The site on the flagellar assembly factor FliW posed the problem of covering aromatic and aliphatic side chains that lay mostly in loops, among charged residues and exposed backbone groups. A binder had to bury the nonpolar surface while leaving the polar groups either paired or solvated.

The target sequence was: MKIKNSQFGEIEFDDEMILSFPNGIIGFEELKKFIIVEDEECKPFRWLFSIDEPEIGFAVLEPTFVIENYYQRIGFDPQIFALFTIVTLNRDILKISVNLKAPIVIDKLKKLGKQIILDDPELEVTHQLFT

The starting binder was a nanobody (VHH) with the sequence: QVQLQESGGGVVGPGGSLRLACAFSGRTKNIILYAWFRQTPGEERDFVAAILWAGGATSYGDFVEGRFTITRDNAKNTVNLQMNFLKPEDTADYYCAAAPKFTRRSGFDYWGQGTQVTVSS

Predicted starting complex, target first:
């Protein structure tokens, strides 16, 4: 299967890469199927692209790059779940931020994803990565 | 373990230019940030510039005022600092630093030995 977008051109993927988001992502609730794309030129960031609207995508970061024990802090087993945070990128590192309050939770075996909103007051929507 | 080695320091007149290089080796696959700092005797280290390894996003200390440019060279495994329009107040020891995670400017994990830059009036 293939999608095209202006960032990566043609992207080939198989069925096992497809992540189902029954409730979409906040602000994009109609988008139900995504893939994660890895690019060595963009690590540690990855890209979560909509299959149905391939120009719509999100930069994401594994939250352990920011808070080492994030999985334990919000109560998810890393053997079962993969966690990602949505990144706001900028060419100025001081303006790059991540949403620690509303992570993306992926059940690795079921290929199911959701975005949740956490109650923890220390987990911010706009957390600066470099200060 | 990561090793950092600075080079390119020296003596230059005001308004001059120098290019510093930081060669890195070892277990660098996990490094995501490289930076330059400077220090004068008796003072704390000042942040000069940082570059994100992937994608090349940068940041500069306020005193740089567009005079310095940080770049990376993947082929040579170096991070470089081009310094133009040098002033006497730029005289310092310049250090390369690296981090495997996002951190505060003072929280870098790996440091080089430093290279002296002297801007003589």
């Amino acid at each position: 299967m293939k999608i095209k977008n202006s960032q990566f051109g043609e992207i080939e993927f198989d069925d096992e890469m497809i992540l189902s988001f029954p409730n979409g992502i906040i602000g994009f609730e109609e988008l139900k199927k995504f893939i994660i794309v890895e690019d060595e030129e963009c690590k540690p960031f990855r890209w979560l692209f909509s299959i149905d609207e391939p120009e719509i995508g999100f930069a994401v970061l594994e939250p352990t790059f920011v808070i080492e024990n994030y999985y334990q802090r919000i109560g998810f087993d890393p053997q079962i779940f993969a966690l990602f945070t949505i990144v706001t990128l900028n060419r100025d590192i001081l303006k790059i931020s991540v949403n620690l309050k509303a992570p993306i939770v992926i059940d690795k075996l079921k290929k199911l994803g959701k975005q949740i909103i956490l109650d923890d007051p220390e987990l911010e929507v706009t957390h600066q990565l470099f200060t | 373990q990561v090793q950092l080695q600075e080079s390119g320091g020296g003596v230059v007149g005001p308004g001059g230019s120098l290019r510093l290089a930081c060669a890195f080796s070892g277990r660098t696959k996990n490094i995501i940030l490289y930076a330059w700092f400077r220090q004068t005797p008796g003072e704390e280290r000042d942040f000069v510039a940082a570059i994100l390894w992937a994608g090349g996003a940068t940041s500069y200390g306020d005193f740089v005022e567009g005079r310095f440019t940080i770049t990376r060279d993947n082929a040579k495994n170096t991070v470089n600092l081009q310094m133009n329009f040098l002033k006497p107040e730029d005289t310092a020891d310049y250090y390369c630093a690296a981090a495997p995670k996002f951190t505060r400017r003072s929280g870098f994990d790996y440091w080089g030995q430093g290279t002296q830059v002297t801007v003589s009036s």

All structures and binding effects described here were predicted computationally, and none is an experimental result. Residues are numbered sequentially along each chain, not by an antibody scheme.

In the starting model, binder Phe102 in CDR3 rested against target Pro44, Phe45, Leu61 and Leu129. Target Phe130 was surrounded by binder Leu33, Phe47, Ala50, Arg105 and Phe108, while binder Thr58 in CDR2 formed backbone hydrogen bonds with target Arg91 and Ile93. Each trial changed the running best, initially this design, and was compared with it.

Trial 1 combined F102W and R105F in CDR3 and was predicted to be severely damaging. Phe102 had occupied the nonpolar patch around target Phe45, and Arg105 had lain against target Phe130 and Thr131. The variant could not be placed reliably on the target. The bulkier rings may have been hard to accommodate, but the trial did not separate their effects.

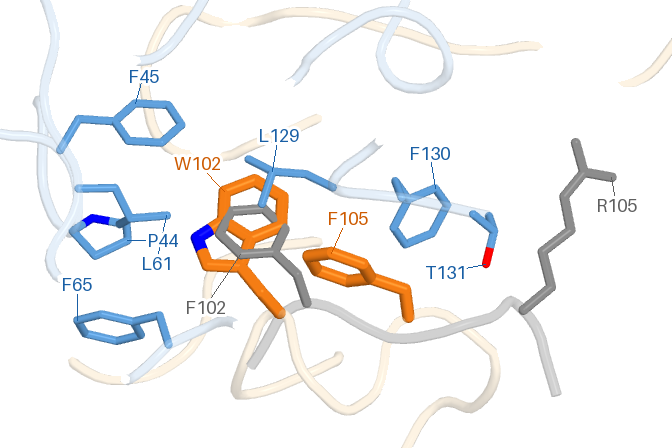
F102W and R105F are shown near target Pro44, Phe45, Leu61 and Phe130, with old side chains in gray, new ones in orange and target residues in blue. Dashes in these pictures mark polar contacts in a single prediction; the text goes by what most predictions agree on, which may be fewer bonds.

In trial 2, the CDR3 changes T103G and R104S were predicted to be tolerated, without benefit. Thr103 had only grazed target Leu129, Phe130 and Thr131, whereas Gly103 formed backbone hydrogen bonds with Leu129 and Thr131. Ser104, like the arginine before it, made only marginal contact. Neither change was kept.

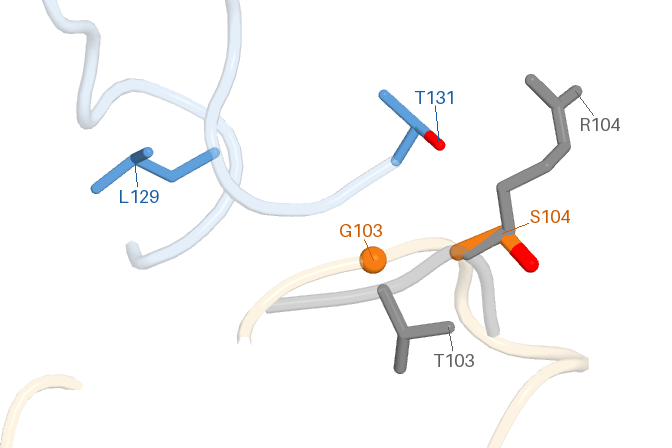
T103G and R104S are shown with target Leu129 and Thr131.

Trial 3 tested T103G alone, and predicted binding was essentially unchanged. The same backbone hydrogen bonds appeared, and binder Arg105 gained one to the backbone of target Thr131. The cost of ordering a more flexible glycine loop may have offset these bonds.

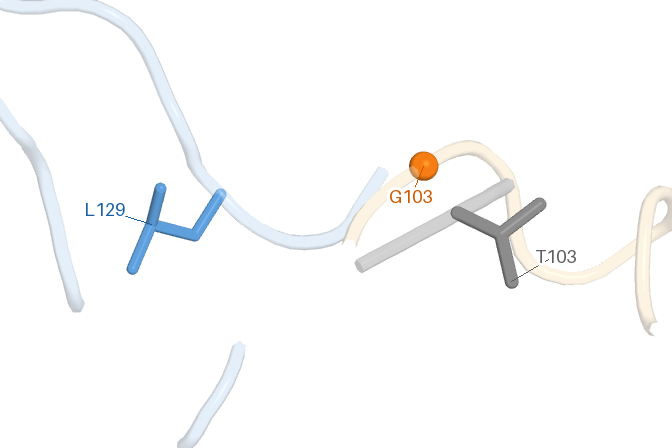
T103G is shown with target Leu129.

R105L, in trial 4, was predicted to be neutral. The leucine preserved this CDR3 position's contact with target Phe130 and exchanged Thr131 for Leu94. Pairing two leucines was chemically reasonable, but it brought no net gain, and the starting design remained the running best.

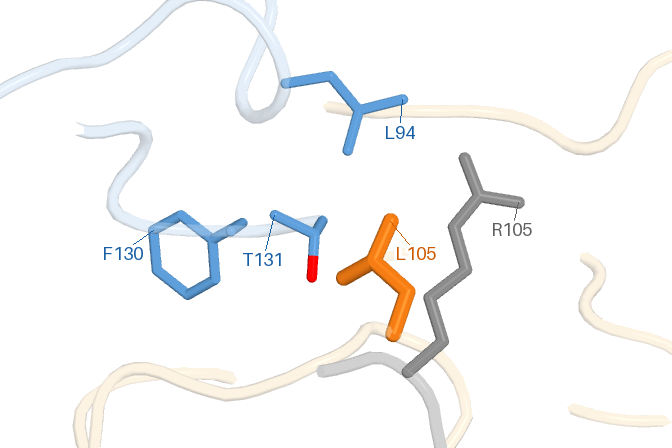
R105L is shown with target Leu94, Phe130 and Thr131.

Trial 5 introduced R104Y and gave a comparable predicted binder. Where the arginine had skimmed target Phe130 and Thr131, the tyrosine settled against Leu94 and Thr131. The contacts did not explain why this closer packing gave no advantage, and the change was dropped.

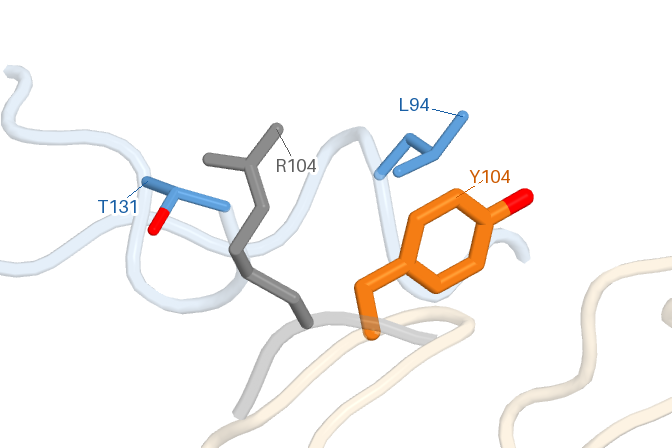
R104Y is shown with target Leu94 and Thr131, with the old binder superimposed on the new pose.

In trial 6, F108P in CDR3 produced a far poorer predicted binder. Phe108 had packed against target Phe130, and no reliable binding mode was found for the variant. Proline removes both the aromatic ring and a backbone hydrogen-bond donor and restricts the chain, so the loss may have reflected a distorted loop as well as the missing contact.

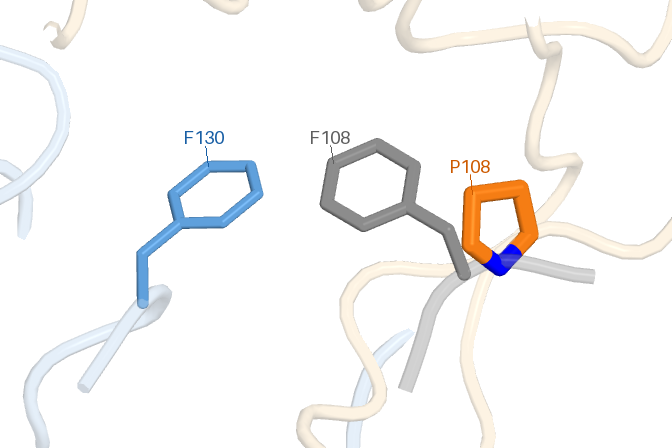
F108P is shown with target Phe130.

Trial 7 placed G55L in CDR2, a change predicted to be advantageous. Gly55 had made only glancing contact with target Glu41, whereas the leucine reached the ring of target Phe45. Adding an aliphatic side chain where there had been none probably buried more of this nonpolar surface. The variant became the running best.

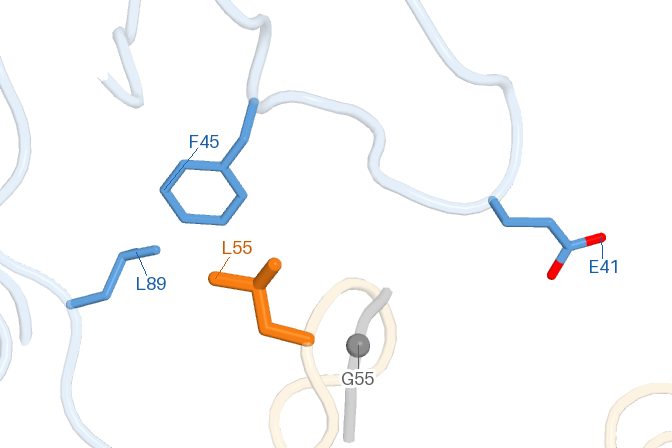
G55L is shown with target Glu41, Phe45 and Leu89.

F102Y, in trial 8, was predicted to be strongly damaging. In the running best, Phe102 contacted target Pro44, Phe45, Leu61, Phe65, Leu129 and Phe130, but the tyrosine merely brushed Phe65. Binder Ala54 also lost target Phe45, although binder Ile32 gained Phe130. The added hydroxyl was probably costly to bury in so hydrophobic a pocket.

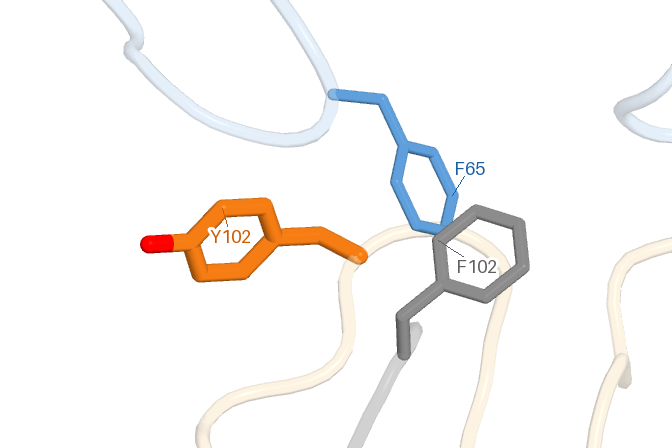
F102Y is shown with target Phe65, with the old binder superimposed on the new pose.

Trial 9, N30S in CDR1, left predicted binding about the same. Neither asparagine nor serine engaged the target persistently, consistent with a position outside the interface, and Asn30 was retained.

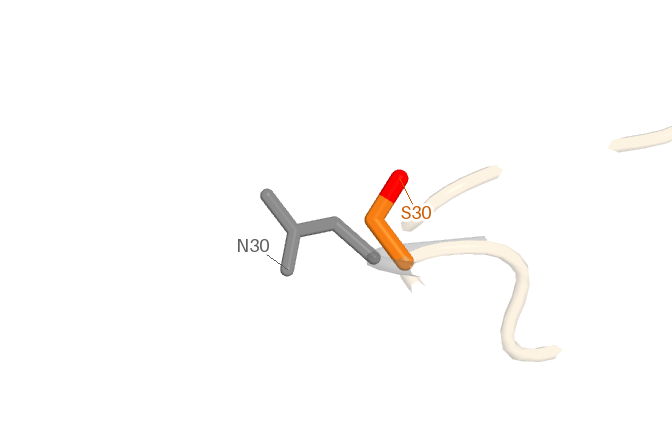
N30S is shown, with no target residue near enough to draw.

With A54L in CDR2, trial 10 yielded a much poorer predicted binder. Ala54 had fitted against target Cys42 and Phe45. The leucine lay against Lys43 instead, and binder Phe102 lost its contact with target Phe65. This suggested that the larger side chain did not fit the space and shifted the binder.

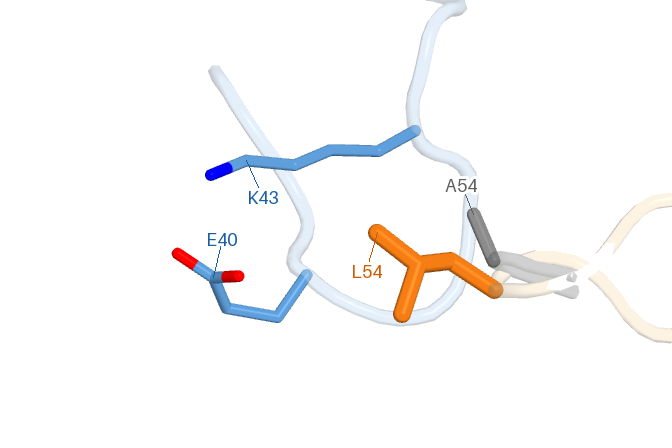
A54L is shown with target Glu40 and Lys43, with the old binder superimposed on the new pose.

Trial 11 paired I31V in CDR1 with R104S in CDR3 and gave a better predicted binder. Position 31 had no lasting target contact before or after. Arg104 had by then packed against target Leu94 and Thr131, while the serine only lightly touched Phe130 and Thr131. However, binder Thr103 gained a backbone hydrogen bond with target Thr131, and binder Phe108 regained contact with target Phe130. A smaller residue may have let CDR3 settle, but neither change was tested alone, and R104S had brought no gain alongside T103G. Both were carried forward with G55L.

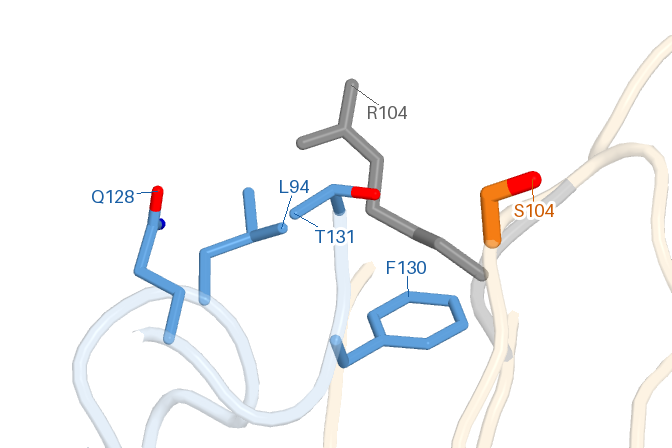
R104S is shown with target Leu94, Gln128, Phe130 and Thr131.

Trial 12 applied R105L to this running best, where it was predicted to be advantageous. Arg105 had rested on target Phe130; the leucine packed against Leu94 and formed a backbone hydrogen bond with Thr131. Binder Ile32, Leu52 and Phe102 gained contact with target Phe130, while binder Phe108 lost it and Thr103 gave up its hydrogen bond. Because the same change had been neutral in trial 4, its benefit probably depended on the changes adopted since. It was kept.

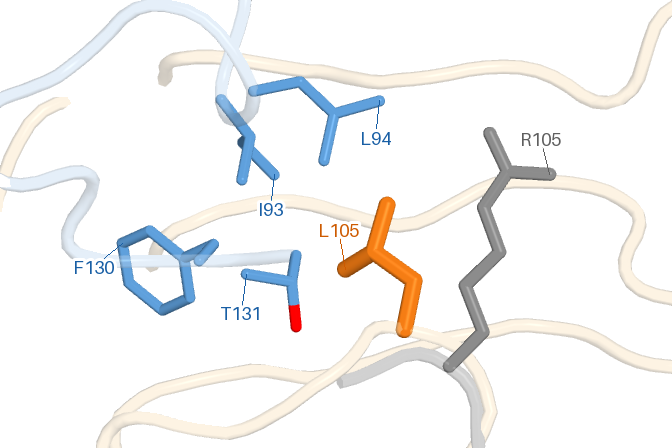
R105L is shown with target Ile93, Leu94, Phe130 and Thr131.

In trial 13, F102W alone was predicted to be damaging. The tryptophan retained target Phe65 and Phe130 but lost Pro44, Phe45, Leu61 and Leu129. The indole was probably too large to sit where the phenyl ring had, and Phe102 stayed.

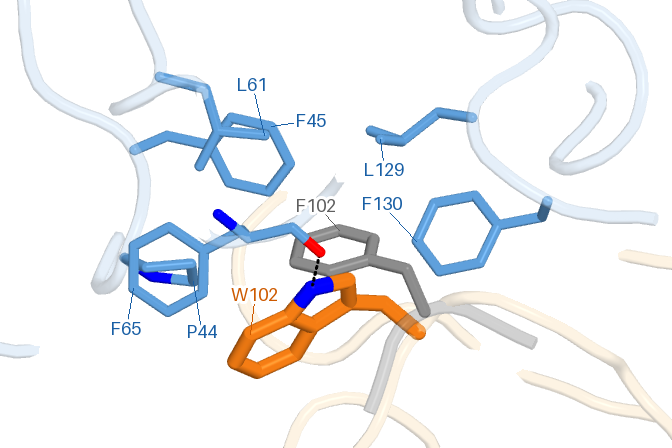
F102W is shown with target Pro44, Phe45, Leu61, Phe65, Leu129 and Phe130.

P100K in CDR3, tested in trial 14, was predicted to be tolerated. Neither residue made sustained contact with the target, which may explain why the added charge mattered little. The running best was unchanged.

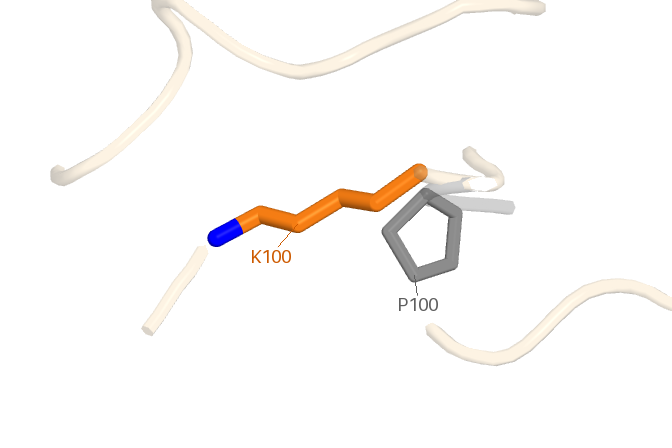
P100K is shown, with no target residue near enough to draw.

Trial 15 combined K29S in CDR1 with S106T in CDR3 and gave a similar predicted binder. Neither position held a stable target contact in the running best or in the variant, and the pair was not adopted.

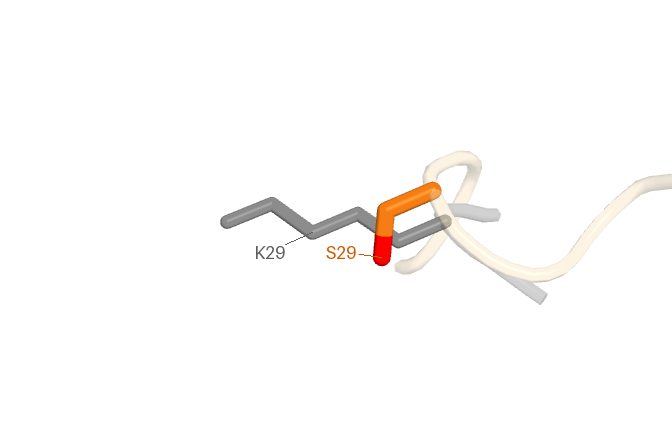
K29S is shown, with no target residue near enough to draw.

The overall best design came from trial 12 and carried I31V, G55L, R104S and R105L. It was a far better predicted binder than the starting nanobody, and its interface was modelled with confidence.

Its sequence was: QVQLQESGGGVVGPGGSLRLACAFSGRTKNVILYAWFRQTPGEERDFVAAILWALGATSYGDFVEGRFTITRDNAKNTVNLQMNFLKPEDTADYYCAAAPKFTSLSGFDYWGQGTQVTVSS

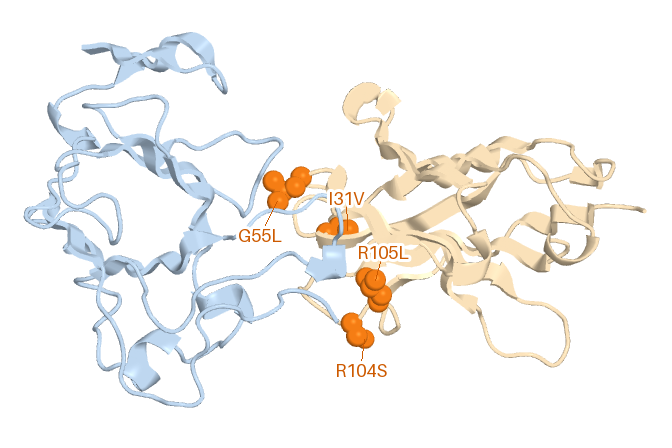
The whole final complex is shown with the target in pale blue, the binder in pale orange and the side chains that differ from the start as orange spheres.

Overall, the predictions favored closely fitted nonpolar side chains supported by backbone hydrogen bonds. Binder position 102 was best served by phenylalanine, seated among target Pro44, Phe45, Leu61, Phe65, Leu129 and Phe130. In CDR2, they favored a small Ala54 beside an aliphatic Leu55, which covered target Phe45 and Trp47. Binder Ile32, Leu33 and Leu52 enclosed target Phe130, and leucine at 105 suited target Leu94 once the other adopted changes were present. Polar anchoring came from the backbone of binder Thr58 with target Arg91 and Ile93, the backbone of binder Leu105 with target Thr131, and binder framework Asn74 with target Glu41. The predictions disfavored a hydroxylated or larger ring at 102, leucine's bulk at 54 and proline at 108, and added contacts did not by themselves ensure a better predicted binder.